The starting design is a 64-residue minibinder that rests its first and third helices and its C-terminal loop against the target, a DUF2528 family protein from Pseudomonadota.

Target sequence: MKKRYKLDSGMDTSITLEIDTGKIPEDLAREINAFWIEGDYILDLSDGDAFQAVARRAAGPLLGYLLDGYHERGAVETLAGDEGWPDAANGGITIIDHEIPLLGSGDFEVTEIAA

Starting design: MTLAMEIAVALMRQGTLDEAKASARQLIDAGALAPEDAEELTRLLDEQEEKYDEAEKRGWPVRR

Folding the sequences together gives this model.
């Protein structure tokens, strides 16, 4: 079974994640979330949905890798080697879509300040 | 979240577990925290260390 979550942060940042619950079963999802100090808080924000909690935990790091220029599969492969992530995250989590802020040279407002 | 948990999360975002524990010790020694917050902060980081020990046994990557 697969579950999809769209995660939004502000108006210009989003990521849609699919979790294959055959590769990341509920017990594993609970362990991934519980590894971190704030795991109980995130699970409560997720209304007890351990898969939503995992999606919340994955979104930030994955968006960071995408900003660094990784393609979607590479971002997930990298996450699966990160602290607190089991190998099952590779293939168990899939990026379906994402939107990251525009950071081109023309996207900034500039103010000169005193040195 | 409690004050101690907010501090623990912030310290863990800034560095490794060992660095977070050292920073927590400095805050406690400076008298920056009420005794109950200092006790909870210490407990949270000790519990995180236990989770790291379990994760290493399972072959999960951890960074101390």
């Amino acid at each position: 079974m697969k579950k999809r979550y769209k995660l939004d942060s502000g108006m210009d940042t989003s990521i849609t994640l699919e979790i294959d619950t055959g590769k990341i079963p509920e017990d594993l999802a609970r362990e991934i979330n519980a590894f971190w100090i704030e795991g109980d808080y995130i699970l409560d924000l997720s209304d007890g949905d351990a898969f939503q909690a995992v999606a919340r935990r994955a979104a930030g790091p994955l968006l960071g890798y995408l900003l660094d220029g990784y393609h979607e599969r590479g971002a997930v492969e990298t996450l699966a080697g990160d602290e607190g992530w089991p190998d099952a995250a590779n293939g168990g989590i899939t990026i379906i879509d994402h939107e990251i802020p525009l950071l081109g040279s023309g996207d900034f407002e500039v103010t000169e300040i005193a040195a | 979240m409690t004050l101690a948990m907010e501090i623990a999360v912030a310290l863990m975002r800034q560095g490794t577990l060992d660095e977070a524990k050292a920073s927590a010790r400095q805050l406690i020694d400076a008298g920056a925290l009420a005794p109950e917050d200092a006790e909870e902060l210490t407990r949270l980081l000790d519990e995180q260390e236990e989770k790291y020990d379990e994760a290493e046994k399972r072959g999960w990557p951890v960074r101390r």

The binder's N-terminus and first helix meet target Ile37, Glu38 and Tyr41. Its third helix runs across target Phe35, and its tail lays Trp60 against target Leu28, Glu31, Ile32, Gly84 and Pro86. All structures and binding effects here are computed rather than measured. Each design makes one or more swaps in the parent sequence, meaning the best binder so far.

Swapping glutamine 48 to lysine brings a predicted gain in binding. From the third helix, the glutamine hydrogen-bonds to the backbone of target Phe35 and Ile37. Lysine keeps only the Phe35 bond but lies against both residues, so its long aliphatic stem may suit this hydrophobic patch. Elsewhere, binder Arg58 gains packing with target Glu31, and binder Lys51 loses a hydrogen bond to target Ala34. The swap is kept.

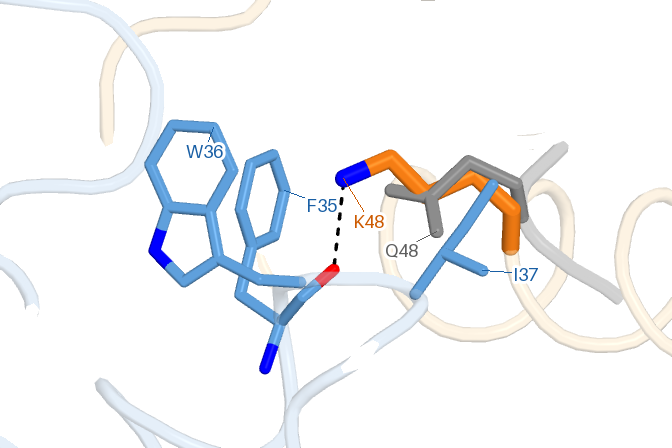
Glutamine 48 to lysine beside target Phe35, Trp36 and Ile37, with the old side chain gray, the new one orange and the target blue. The close-ups each come from a single predicted structure, whose polar contacts are dashed; the text goes by what most predictions agree on, which may be fewer bonds.

Relative to the parent sequence, a design combining methionine 5 to glutamate with arginine 58 to lysine is predicted to bind far better. In the first helix, Met5 leans on target Glu38 and Tyr41, whereas glutamate only grazes Ile37. In the third, Lys58 retains the salt bridge to target Glu31 without the arginine's packing, and binder Leu44 slips from target Ile37. These reduced contacts do not explain the gain, and neither swap can be credited alone. Both are carried forward.

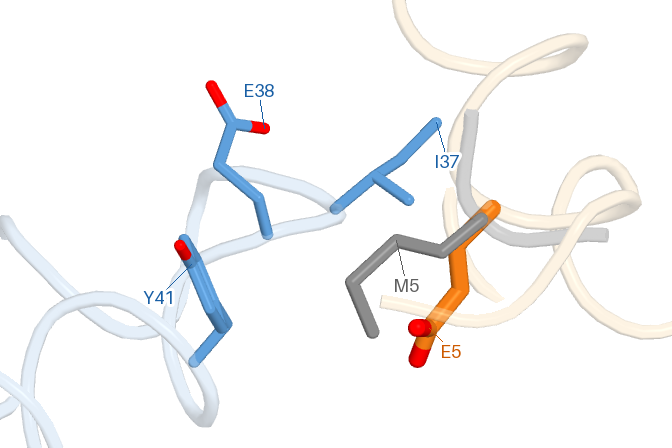
Methionine 5 to glutamate, with target Ile37, Glu38 and Tyr41.

Following the swap of arginine 13 to glutamate, the target is expected to be bound about as well as before. Neither side chain makes a lasting target contact from this first-helix position, which may be why reversing the charge matters so little. The parent sequence keeps arginine.

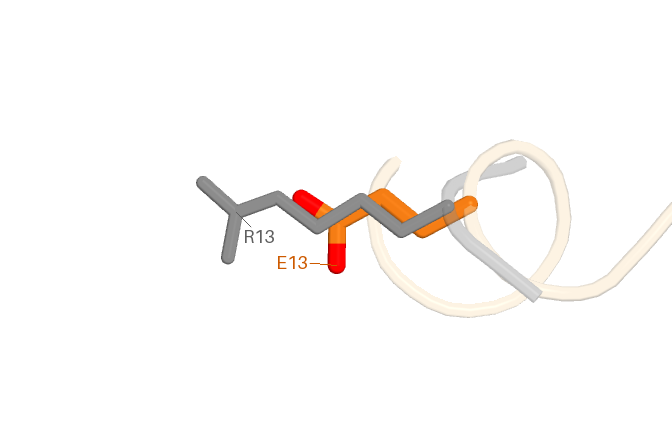
Arginine 13 to glutamate, with no target residue near enough to draw.

Changing valine 9 to phenylalanine greatly weakens predicted binding. The valine, in the first helix, touches both target Ile37 and Glu38, while phenylalanine touches only Glu38. The ring is probably too large to fit beside Ile37, and valine stays.

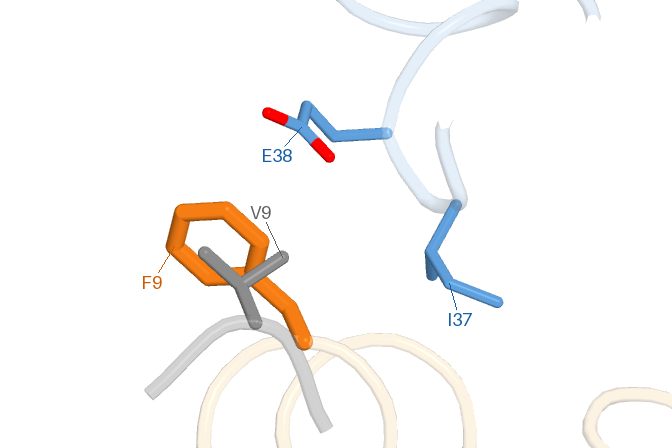
Valine 9 to phenylalanine, with target Ile37 and Glu38.

With alanine 8 changed to methionine, the binder forms a modelled interaction far weaker than that of the parent sequence. Alanine sets its methyl group against target Ile37, and a long side chain may push the first helix away. The design has no reliable bound arrangement in which to check this, and it is dropped.

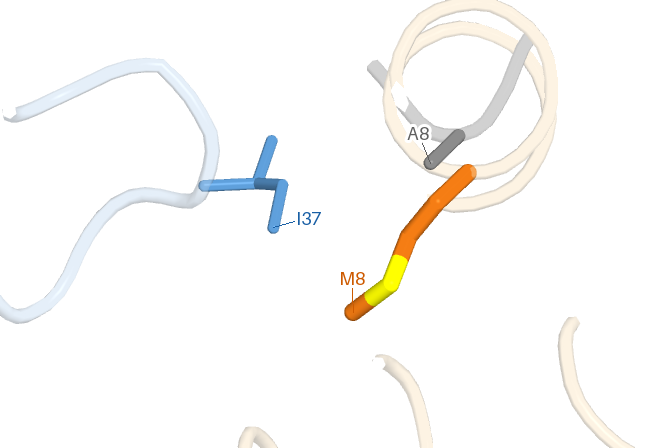
Alanine 8 to methionine, with target Ile37.

When methionine 1 to arginine accompanies valine 9 to threonine, computed binding appears greatly diminished. Arg1 keeps the N-terminal packing on target Glu38 and Tyr41 and adds a salt bridge to Glu38. Thr9 hydrogen-bonds to that same glutamate but loses target Ile37. New polar bonds may not repay the cost of shedding water and giving up a hydrophobic contact, though the two effects cannot be separated. Neither swap is kept.

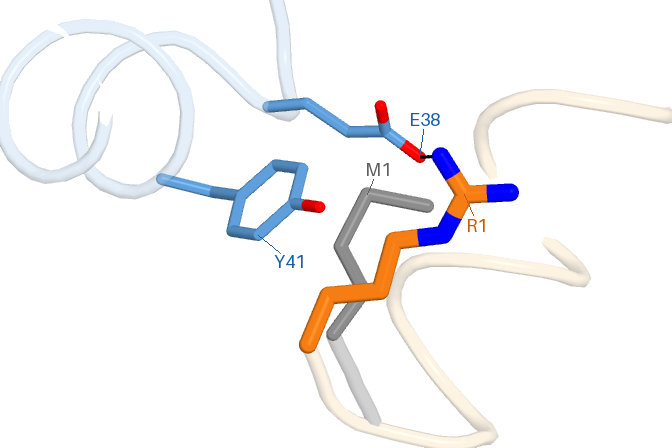
Methionine 1 to arginine, with target Glu38 and Tyr41.

Pairing alanine 8 to proline with valine 9 to isoleucine brings a large predicted loss. Both positions keep their target partners, and binder Val62 gains contact with target Glu83, so the contacts offer no explanation. Proline lacks the backbone hydrogen that a helix uses and may distort this one, or the larger isoleucine may crowd the site. The pair is discarded.

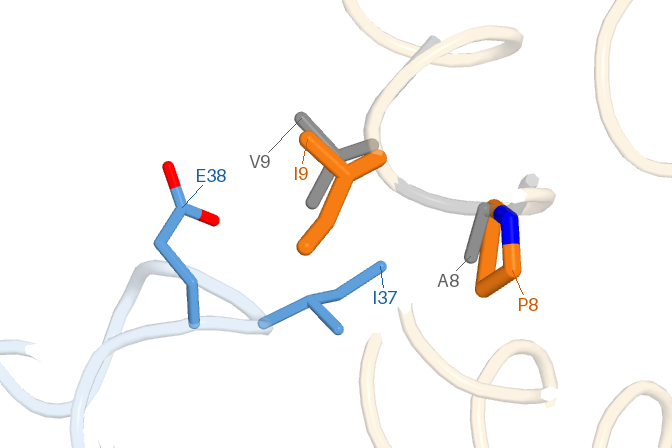
Alanine 8 to proline and valine 9 to isoleucine, with target Ile37 and Glu38.

Compared with the parent sequence, the design with proline 61 to valine is predicted to bind worse. The tail's backbone hydrogen bond to target Gly84 survives, but packing shifts from target Gly81 and Asp82 to Asp82 and Glu83, and binder Tyr52 no longer rests on Glu83. Proline's rigid ring may help hold the loop in shape, and it is retained.

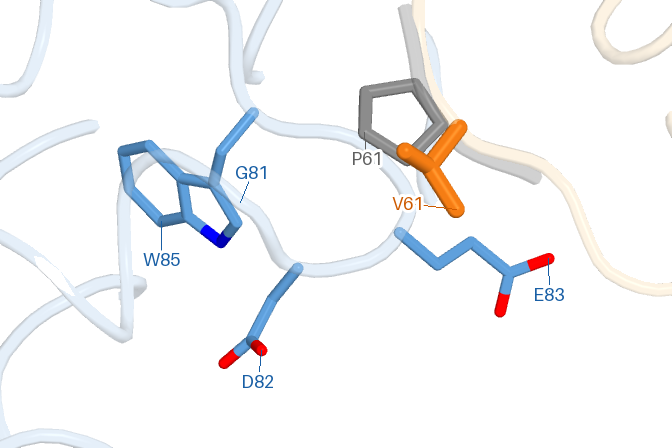
Proline 61 to valine, with target Gly81, Asp82, Glu83 and Trp85.

After the swap of glutamate 47 to arginine, the target is expected to be bound better. The glutamate has no stable partner on the target, whereas arginine reaches from the third helix to form a salt bridge with target Asp40. The benefit plausibly comes from turning a like charge into an opposite one while leaving other contacts intact. Arg47 joins the parent sequence.

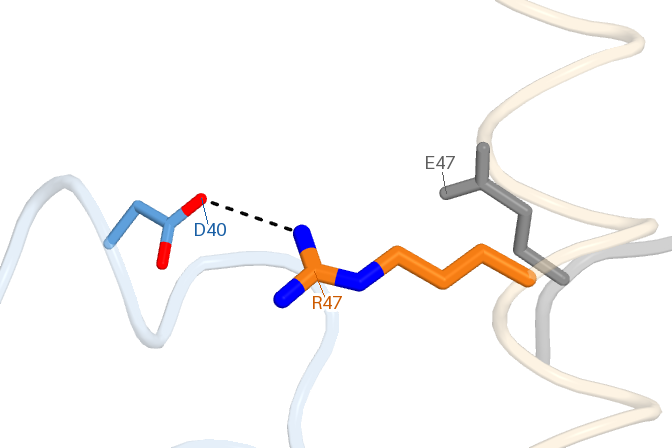
Glutamate 47 to arginine, with target Asp40.

Changing lysine 51 to glutamate sharply weakens modelled binding. The lysine, in the third helix, lies along target Ala34 and Phe35, while the new design cannot be placed with any certainty. A shorter, acidic side chain probably covers these residues poorly and is unwelcome on an already acidic surface. Lysine stays.

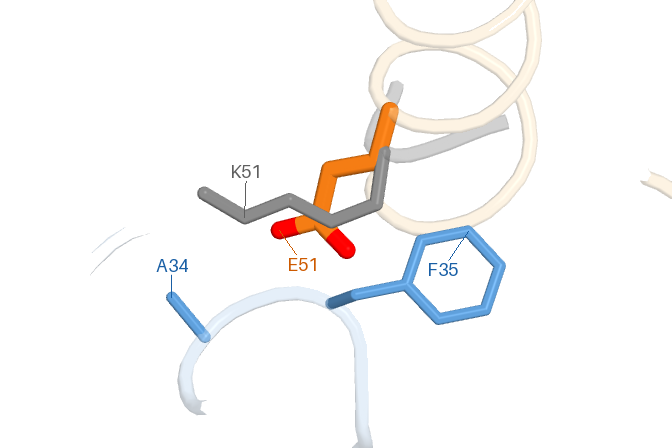
Lysine 51 to glutamate, with target Ala34 and Phe35.

Carrying leucine 44 to phenylalanine and tyrosine 52 to lysine, both in the third helix, the binder forms a far weaker predicted interaction. In the parent sequence, Leu44 only brushes target Ile37, but Tyr52 rests on target Phe35 and Glu83 and hydrogen-bonds to the latter. Losing the tyrosine is a plausible cause, though two swaps and an uncertain structure leave this open. Neither is kept.

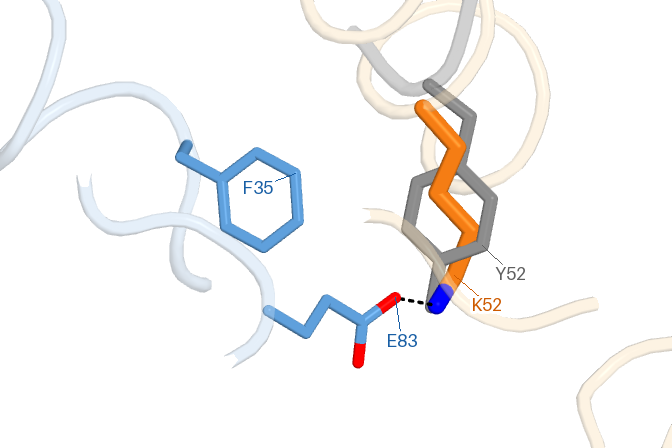
Tyrosine 52 to lysine, with target Phe35 and Glu83.

With the swap of alanine 8 to leucine, computed binding appears much reduced. Leucine still touches target Ile37, and binder Glu5 and Val62 gain packing on target Ile37 and Glu83, respectively, but binder Lys48 stops packing against target Phe35. As with methionine, the extra bulk probably disturbs how the helices sit. Alanine remains.

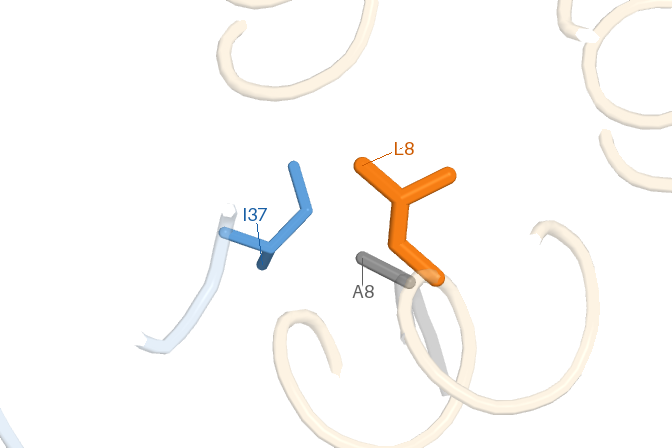
Alanine 8 to leucine, with target Ile37.

The predicted consequence of changing lysine 48 to leucine is a large loss. Leucine contacts target Trp36 and Ile37 but gives up both the packing and the hydrogen bond at Phe35. Binder Arg47, Lys51 and Ala55 also lose their contacts with target Asp40, Ala34 and Phe35, respectively. This suggests that a hydrogen-bond donor here helps align the third helix, and lysine is retained.

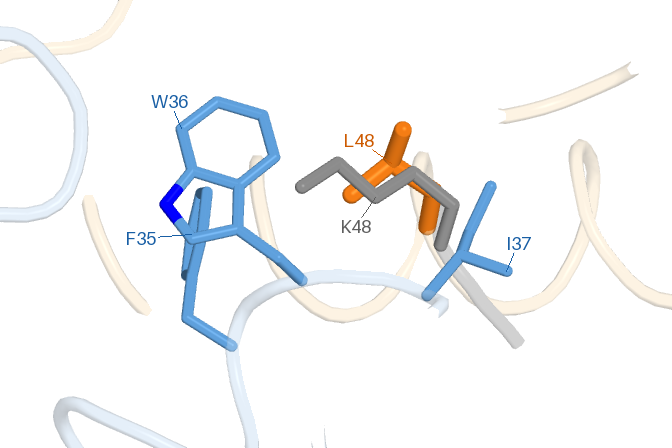
Lysine 48 to leucine, with target Phe35, Trp36 and Ile37.

Against the parent sequence, the design with proline 61 to lysine is expected to bind less well. It keeps the backbone bond to target Gly84 and the contact with Gly81 but loses Asp82, while binder Lys48 comes away from target Ile37. As with valine, a more flexible tail may be responsible. Proline stays.

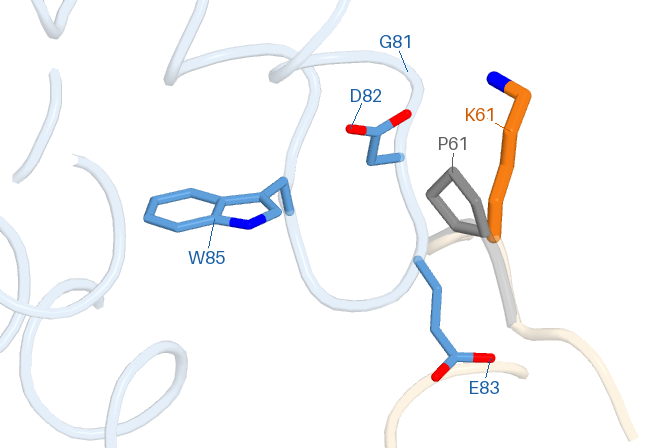
Proline 61 to lysine, with target Gly81, Asp82, Glu83 and Trp85.

Following lysine 48 to valine together with lysine 51 to phenylalanine, the target is predicted to be bound far worse. The lysines together cover target Ala34, Phe35 and Ile37, and neither new side chain can donate a hydrogen bond. No dependable complex emerges, so it is only an inference that hydrophobicity alone is insufficient here. The design is set aside.

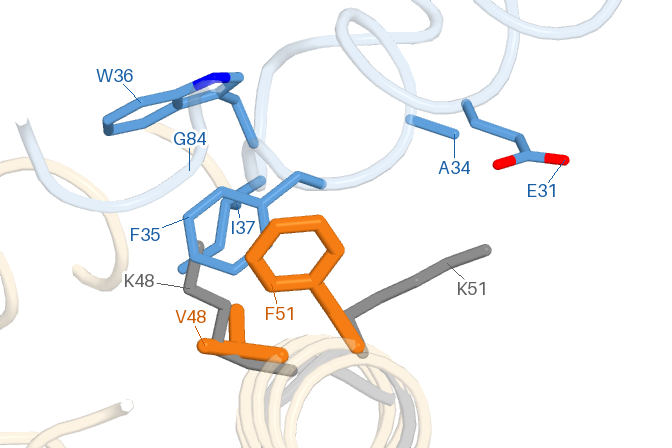
Lysine 48 to valine and lysine 51 to phenylalanine, laid onto the parent's pose near target Ala34, Phe35, Trp36 and Ile37.

Swapping valine 9 to tyrosine greatly weakens predicted binding. Like phenylalanine, tyrosine keeps target Glu38 and loses Ile37, again suggesting that an aromatic ring fits poorly. The parent sequence is unchanged.

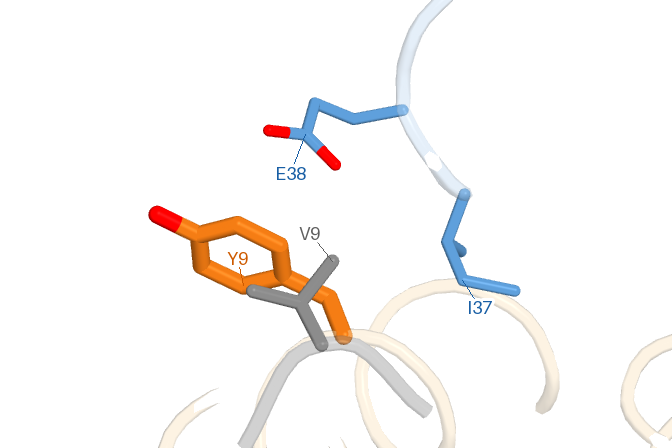
Valine 9 to tyrosine, with target Ile37 and Glu38.

The best design overall carries methionine 5 to glutamate, glutamate 47 to arginine, glutamine 48 to lysine and arginine 58 to lysine. Its interface is modelled with confidence, and it is predicted to bind far better than the starting design.

Final design: MTLAEEIAVALMRQGTLDEAKASARQLIDAGALAPEDAEELTRLLDRKEEKYDEAEKKGWPVRR

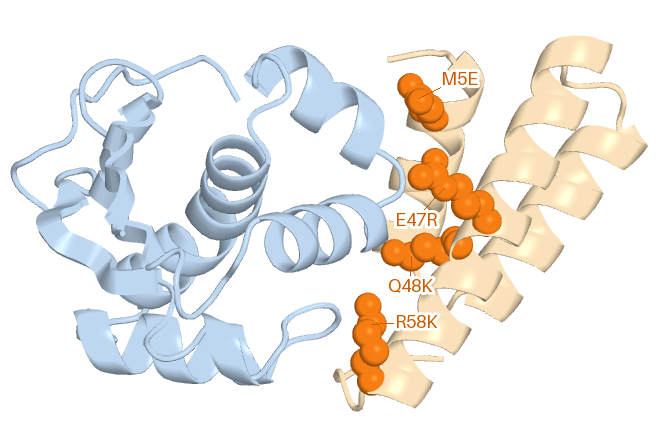
The final complex, with the target pale blue, the binder pale orange and the side chains that differ from the start as orange spheres.

Against this target, the predictions favor a close fit around its Phe35 and Ile37. In the binder's first helix, that means small Ala8 and compact Val9, with Met12 also touching target Ile37. In the third, it means long-stemmed lysines at 48 and 51, the former bonding to the target backbone, alongside aromatic Tyr52 and small Ala55. Basic residues at 47 and 58 pair with target Asp40 and Glu31, although Lys58 is favored over arginine only as tested together with Glu5. The tail contributes the broad ring of Trp60, a rigid Pro61 and backbone hydrogen bonds to target Glu83 and Gly84. The predictions disfavor bulk at binder positions 8 and 9, a purely hydrophobic side chain at 48, an acid at 51 and the loss of proline at 61.